# Reshaping a nanobody interface against RusA

The target was the endodeoxyribonuclease RusA from Pseudomonadota: MIYLELPWPPRELSPNHRAHYQAKARAVKSYRRLCMAFAYNARQELPAGKLLMKIEFCPPDRRARDDDNMLASFKAGRDGIADGLKVNDNRFATQFEVGEPVKGGLVKVLIEVVS

The starting binder was a nanobody of 124 residues: QVQLVESGGGMVQPGGSLRLSCAASGFTSSNNFEAWVRRAPGKGPEWVSTIPGGDSDIYYADSVKGRFTISRDNAKNTLYLQMNSLKPEDTALYYCARAKKEKSKNIVSVHLYWGQGTQVTVSS

Numbering runs sequentially along each chain and follows no antibody scheme. Every structure here, and every gain, loss or tie, was a computational estimate rather than a measurement.

The site combined the edge of the target's first strand with a neighbouring helix. The binder's CDR3 lay along that strand, with Asn106, Val108, Val110 and Leu112 using their backbones to hydrogen bond to target Met1, Tyr3 and Glu5. On the helix, target Phe38 was surrounded by binder Phe33, Ala99, Val110 and Leu112. The binder's framework also took part: Trp47 rested on target Pro7, Pro10 and Leu34, and Asp62 formed a salt bridge with target Arg26.

## Step 1: Y59F/L112V

Y59F/L112V was expected to weaken the complex. Binder residue 59, in CDR2, still touched target Ser30 without its hydroxyl. In CDR3, the shorter Val112 kept target Phe38 but lost the packing on Glu5 and Pro7 and the hydrogen bond to Glu5. The pose shifted, and binder Ala99 and Val110 came off target Phe38 as the framework's Trp47 moved onto it. Leucine may have helped seat the loop, though the swaps were not separated. The starting design remained the current lead.

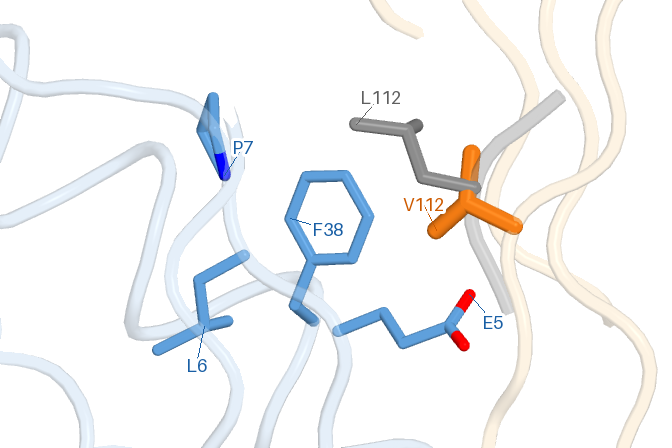
L112V is shown with the old side chain in gray, the new one in orange, and target Glu5, Leu6, Pro7 and Phe38 in blue. These views use one predicted model apiece and draw its polar contacts as dashes; the text goes by what most predictions agree on, which may be fewer bonds.

## Step 2: N32I

With N32I in place, the binder was predicted to outperform the current lead. Asn32 in CDR1 had made no steady contact, whereas isoleucine lay against target Phe38 and Asn41. The gain probably came from covering more of the helix around that aromatic ring with a nonpolar side chain. The swap was carried forward.

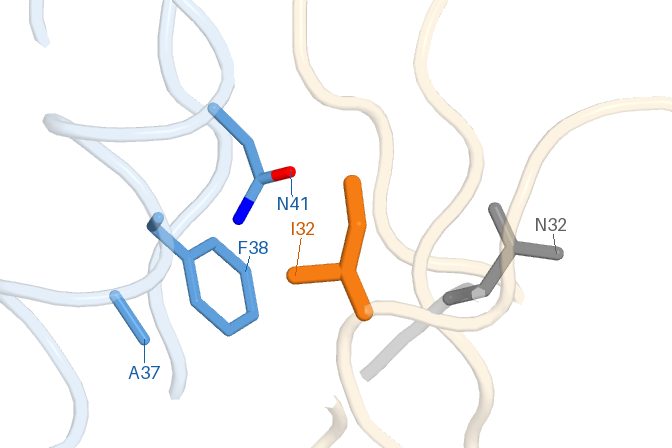
N32I is shown beside target Ala37, Phe38 and Asn41.

## Step 3: P52L/H111R

After P52L/H111R, the predicted affinity was much higher. Pro52 in CDR2 had lacked a stable partner, but leucine reached target Arg33, Leu34 and Ala37. In CDR3, Arg111 kept the histidine's packing on target Tyr3 and Glu5 and turned the hydrogen bond to Glu5 into a salt bridge. The added packing, the charge pair or both apparently outweighed lost contacts with target Ser30 and Arg63. Both swaps joined the current lead.

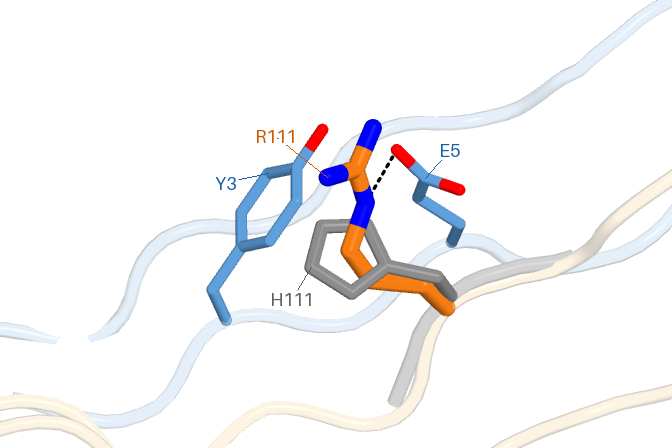
H111R is shown with target Tyr3 and Glu5.

## Step 4: I32T/F33W/K101H/V110I

The computed verdict on I32T/F33W/K101H/V110I was a badly impaired binder. In CDR1, Thr32 let go of target Phe38 and Asn41. In CDR3, His101 kept the hydrogen bond to the backbone of target Asn41 but lost the lysine's packing there. Binder Trp33 and Ile110 retained their predecessors' partners, so the losses at 32 and 101 looked the likelier cause. New framework contacts with target Arg11, Asp61 and Arg63 did not rescue the variant, and it was dropped.

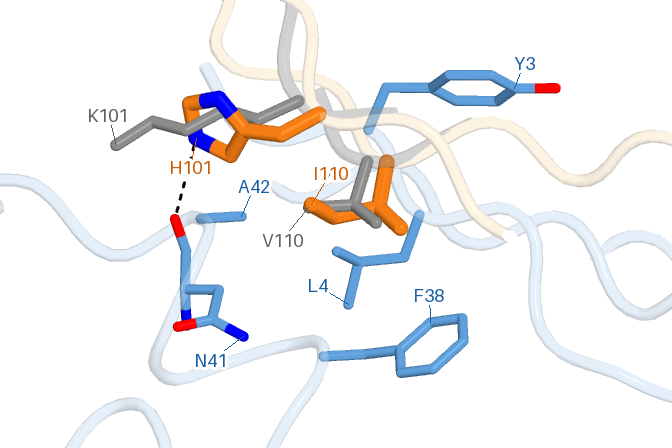
V110I and K101H are shown with target Tyr3, Leu4, Phe38, Asn41 and Ala42.

## Step 5: G53L

G53L was expected to leave the strength of the complex about the same. Leucine gave this CDR2 position a contact with target Ala37 that glycine had lacked. Perhaps so small a patch only repaid the cost of replacing a flexible glycine. The swap was not kept.

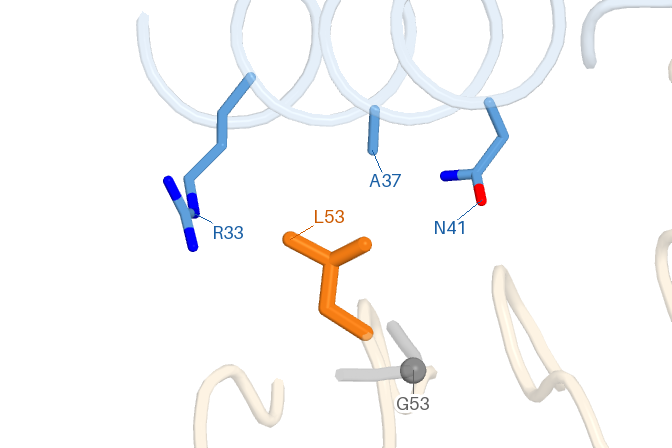
G53L is shown near target Arg33, Ala37 and Asn41.

## Step 6: I32P/F33Y

With I32P/F33Y in CDR1, the binder was predicted to fall behind the current lead. Binder Tyr33 covered target Pro7, Leu34 and Phe38 as phenylalanine had, but its neighbour Pro32 held only target Asn41 and lost Phe38. Binder Leu52 also left target Ala37, while Tyr59 regained target Ser30. Proline's shorter reach and constrained backbone offered a plausible explanation. Neither swap was retained.

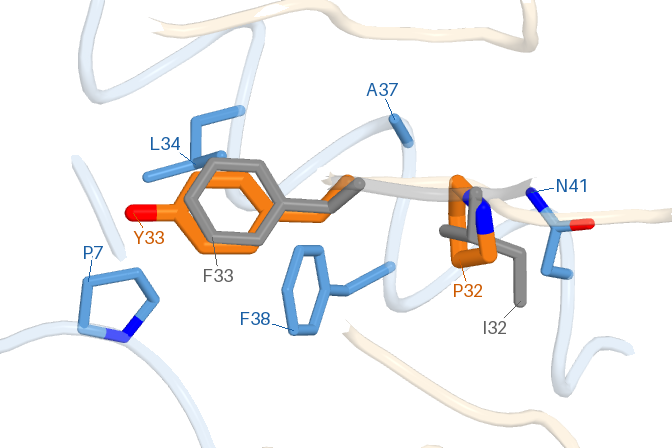
F33Y and I32P are shown with target Pro7, Leu34, Ala37, Phe38 and Asn41.

## Step 7: T28S/V110I

After T28S/V110I, the modelled affinity was essentially unchanged. CDR1 residue 28 had no lasting contact in either form. Binder Ile110 kept valine's backbone bonds to target Tyr3 and Glu5 and its packing among Leu4, Phe38, Asn41 and Ala42, suggesting that the pocket had room for one more carbon. The current lead stayed.

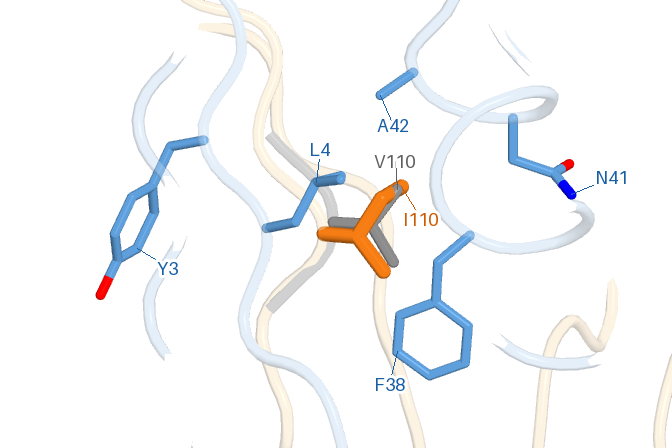
V110I is shown among target Tyr3, Leu4, Phe38, Asn41 and Ala42.

## Step 8: F33W

The computed verdict on F33W was an equivalent binder. The larger CDR1 ring met the same target residues, Pro7, Leu34 and Phe38, and was not adopted. Together with step 7, this pointed to I32T, K101H or an interaction among the swaps as the trouble in step 4.

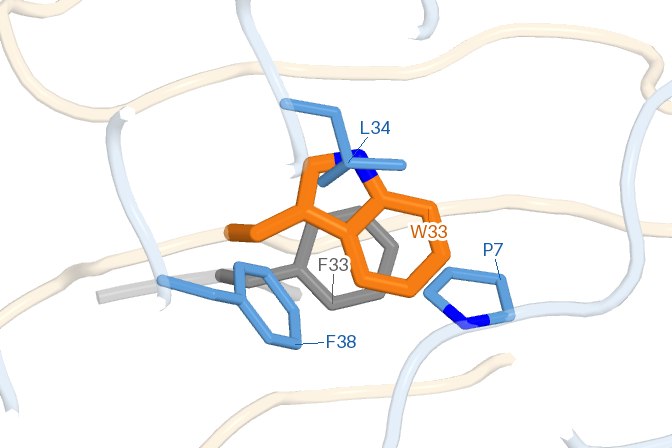
F33W is shown against target Pro7, Leu34 and Phe38.

## Step 9: Y59E/A99I/V110M/L112I

Y59E/A99I/V110M/L112I was expected to loosen the complex. Binder Glu59 gained a hydrogen bond to target Ser30. In CDR3, Ile99 stayed on target Phe38, Met110 lost it, and Ile112 traded target Leu106, which leucine touched in the current lead, for Leu6 and Phe38. Binder Ile32, Phe33 and Lys101 also lost packing on target Phe38, Pro7 and Asn41, respectively. Reshaping several adjacent side chains seemed to have disturbed their fit around the helix, and the set was discarded.

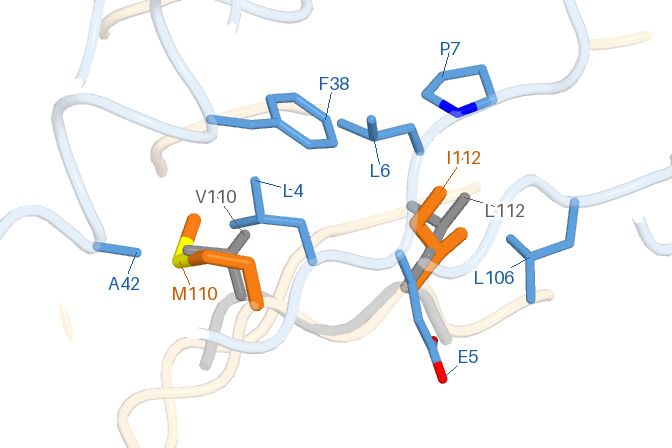
V110M and L112I are shown with target Leu4, Glu5, Leu6, Pro7, Phe38, Ala42 and Leu106.

## Step 10: I32S/V110D/R111Q/L112H

With I32S/V110D/R111Q/L112H, the binder was predicted to do far worse than the current lead. It could not be placed reliably on the target, so its contacts were unknown. Chemically, the swaps made three hydrophobic contact residues polar and removed the charge that had paired with target Glu5. Burying binder Asp110 beside target Leu4 and Phe38 would probably have been especially costly. Nothing was carried forward.

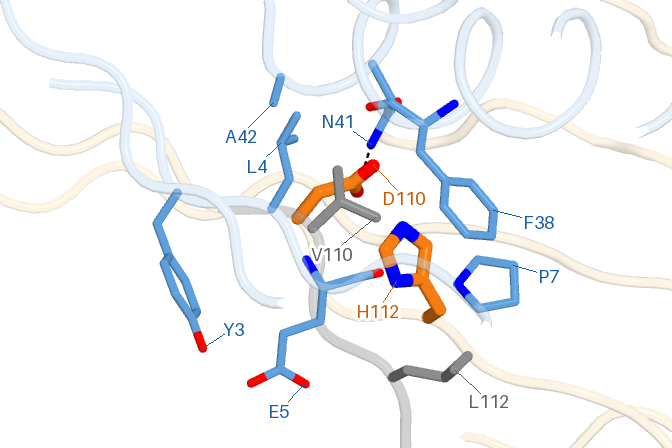
V110D and L112H are shown with target Tyr3, Leu4, Glu5, Pro7, Phe38, Asn41 and Ala42.

## Step 11: F33Y/I107T

After F33Y/I107T, the predicted affinity was about the same. Binder Tyr33 kept the ring's usual partners, and Thr107 in CDR3 touched target Met1 as isoleucine had. Both threonine and isoleucine are beta-branched, which suits a strand. The tolerance of tyrosine also made proline the likelier culprit in step 6. The current lead was unchanged.

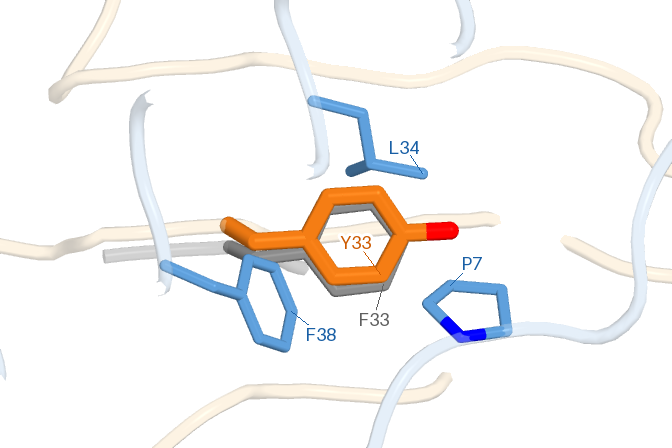
F33Y is shown beside target Pro7, Leu34 and Phe38.

## Step 12: I32L/L52Q/D57Q/K101S

I32L/L52Q/D57Q/K101S came out of the calculation as an impaired binder. Its Leu32 exchanged target Phe38 for Ala37. In CDR2, Gln52 held only target Leu34, and neutral Gln57 gave up the aspartate's salt bridge to target Arg33. In CDR3, the short Ser101 lost its hydrogen bond and merely grazed target Asn41. Although binder Leu112 picked up target Phe38, all three loops had shed helix contacts, so no single swap could be blamed. None was kept.

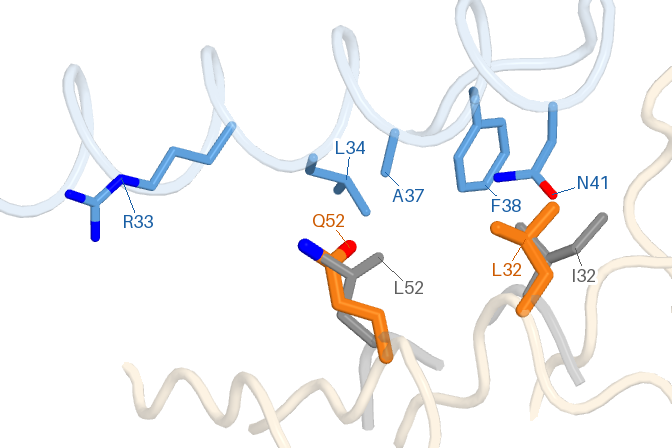
I32L and L52Q are shown along target Arg33, Leu34, Ala37, Phe38 and Asn41.

## Step 13: F33Y/D57E/I107T/V110I

F33Y/D57E/I107T/V110I was expected to strengthen the complex. All four positions kept their partners, and binder Lys101 even lost its packing on target Asn41, so the contacts did not explain the gain. Three of the swaps had appeared in neutral steps. The newcomer, Glu57 in CDR2, might have made the salt bridge to target Arg33 with better geometry, but small effects adding up were also possible. All four entered the current lead.

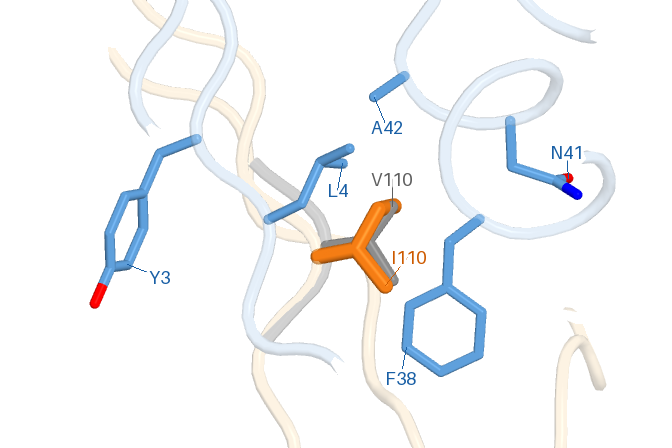
V110I is shown with target Tyr3, Leu4, Phe38, Asn41 and Ala42.

## Step 14: S30D

With S30D in place, the binder was predicted to match the current lead. Its Ser30, in CDR1, had only brushed target Asn41, and aspartate made no persistent contact. The new charge presumably stayed in solvent, and the swap was left behind.

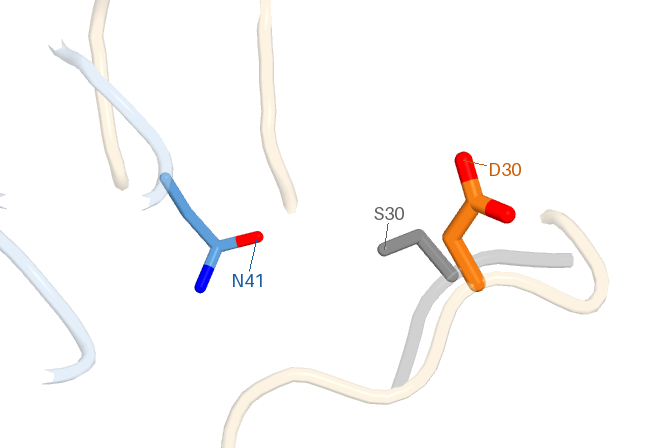
S30D is shown with target Asn41.

## Step 15: Y33V/L52R/A99I/L112Y

After Y33V/L52R/A99I/L112Y, the computed affinity was much lower. Without a ring, binder residue 33 lost target Pro7 and Leu34. Binder Arg52 left target Arg33 and Leu34 for Tyr40, possibly repelled by the like charge. In CDR3, the bulkier Ile99 added target Asn41, and Tyr112 traded target Leu106 for Leu6 and Phe38. The pose moved, and framework Pro45 came away from target Pro60 and Gly104. Redistributing bulk around target Phe38 may have unseated the binder. The current lead stood.

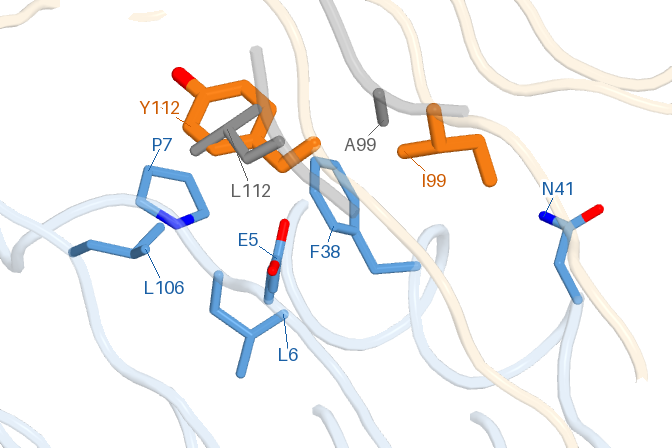
L112Y and A99I are shown with target Glu5, Leu6, Pro7, Phe38, Asn41 and Leu106.

## Step 16: I110M/L112F

The prediction for I110M/L112F was a severely impaired binder. Both CDR3 positions kept their backbone hydrogen bonds, but Met110 lost target Asn41 and Ala42, while Phe112 shifted its packing from target Glu5 to Phe38. Strand pairing was apparently not enough without well-fitting side chains, even when the replacements were hydrophobic. The pair was rejected.

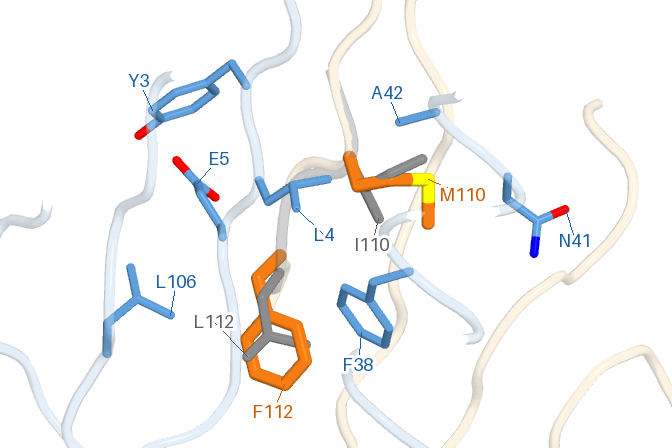
I110M and L112F are shown with target Tyr3, Leu4, Glu5, Phe38, Asn41, Ala42 and Leu106.

## Step 17: Y33F/N106F/S109K/I110L

Y33F/N106F/S109K/I110L was expected to weaken the complex. Binder Phe33 kept tyrosine's contacts, Phe106 kept the backbone bond to target Met1, and Lys109 still lay on target Tyr3. Binder Leu110, however, lost target Leu4, while Val108 gained target Gln44. Moving the branch point at 110 may have spoiled the fit, although that swap was not isolated. The set was not adopted.

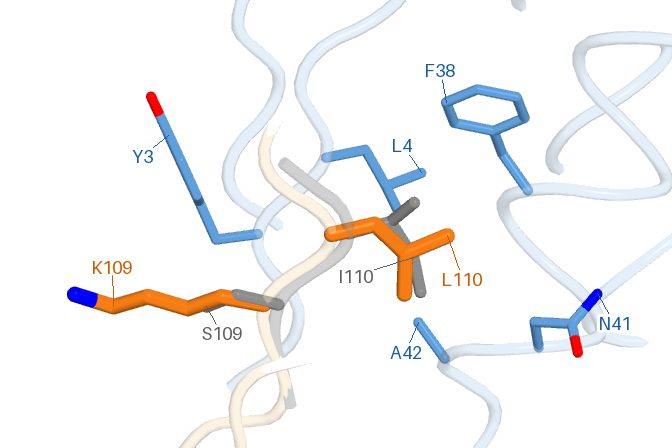
I110L and S109K are shown with target Tyr3, Leu4, Phe38, Asn41 and Ala42.

## The final design

The best design came from step 13 and carried N32I/F33Y/P52L/D57E/I107T/V110I/H111R. It was predicted to bind far better than the start, with a confidently modelled interface.

Its sequence was: QVQLVESGGGMVQPGGSLRLSCAASGFTSSNIYEAWVRRAPGKGPEWVSTILGGDSEIYYADSVKGRFTISRDNAKNTLYLQMNSLKPEDTALYYCARAKKEKSKNTVSIRLYWGQGTQVTVSS

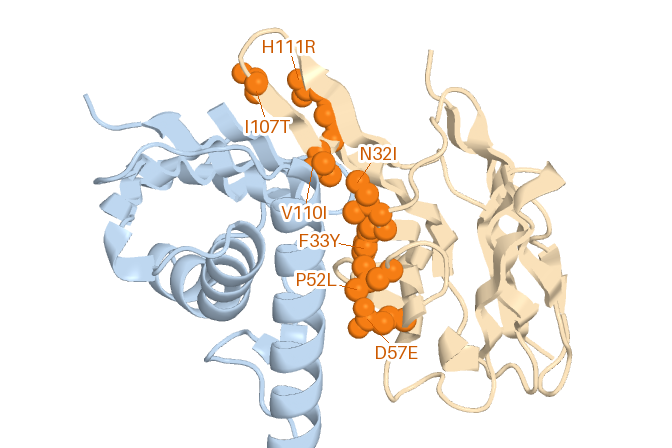
The whole final complex is shown with the target in pale blue, the binder in pale orange, and the side chains that differ from the start as orange spheres.

## What this target wants from a binder

The predictions favored a CDR3 paired with the target's first strand and carrying closely fitting aliphatic side chains. That meant valine or isoleucine at binder position 110, between target Leu4 and Phe38, and leucine at 112. Every variant that replaced binder Leu112 fared worse, though none changed it alone.

Against the helix, they favored isoleucine at binder position 32, the only gain traced to a single swap, with an aromatic ring at 33 and leucine at 52. The best designs also kept alanine at 99 and lysine at 101. Complementary charges bordered this patch: binder Arg111 met target Glu5, and an acid at 57 met target Arg33. In the final framework, Asp62 and Arg39 paired with target Arg26 and Asp61, though neither was varied.

The predictions disfavored combinations that put polar residues at binder positions 32, 52 or 110, proline at 32, or methionine or leucine at 110. Swaps at 28, 30 and 53 made little difference. An added contact was no guarantee of improvement, and the favored designs extended their cover of the helix while preserving the fit along the strand.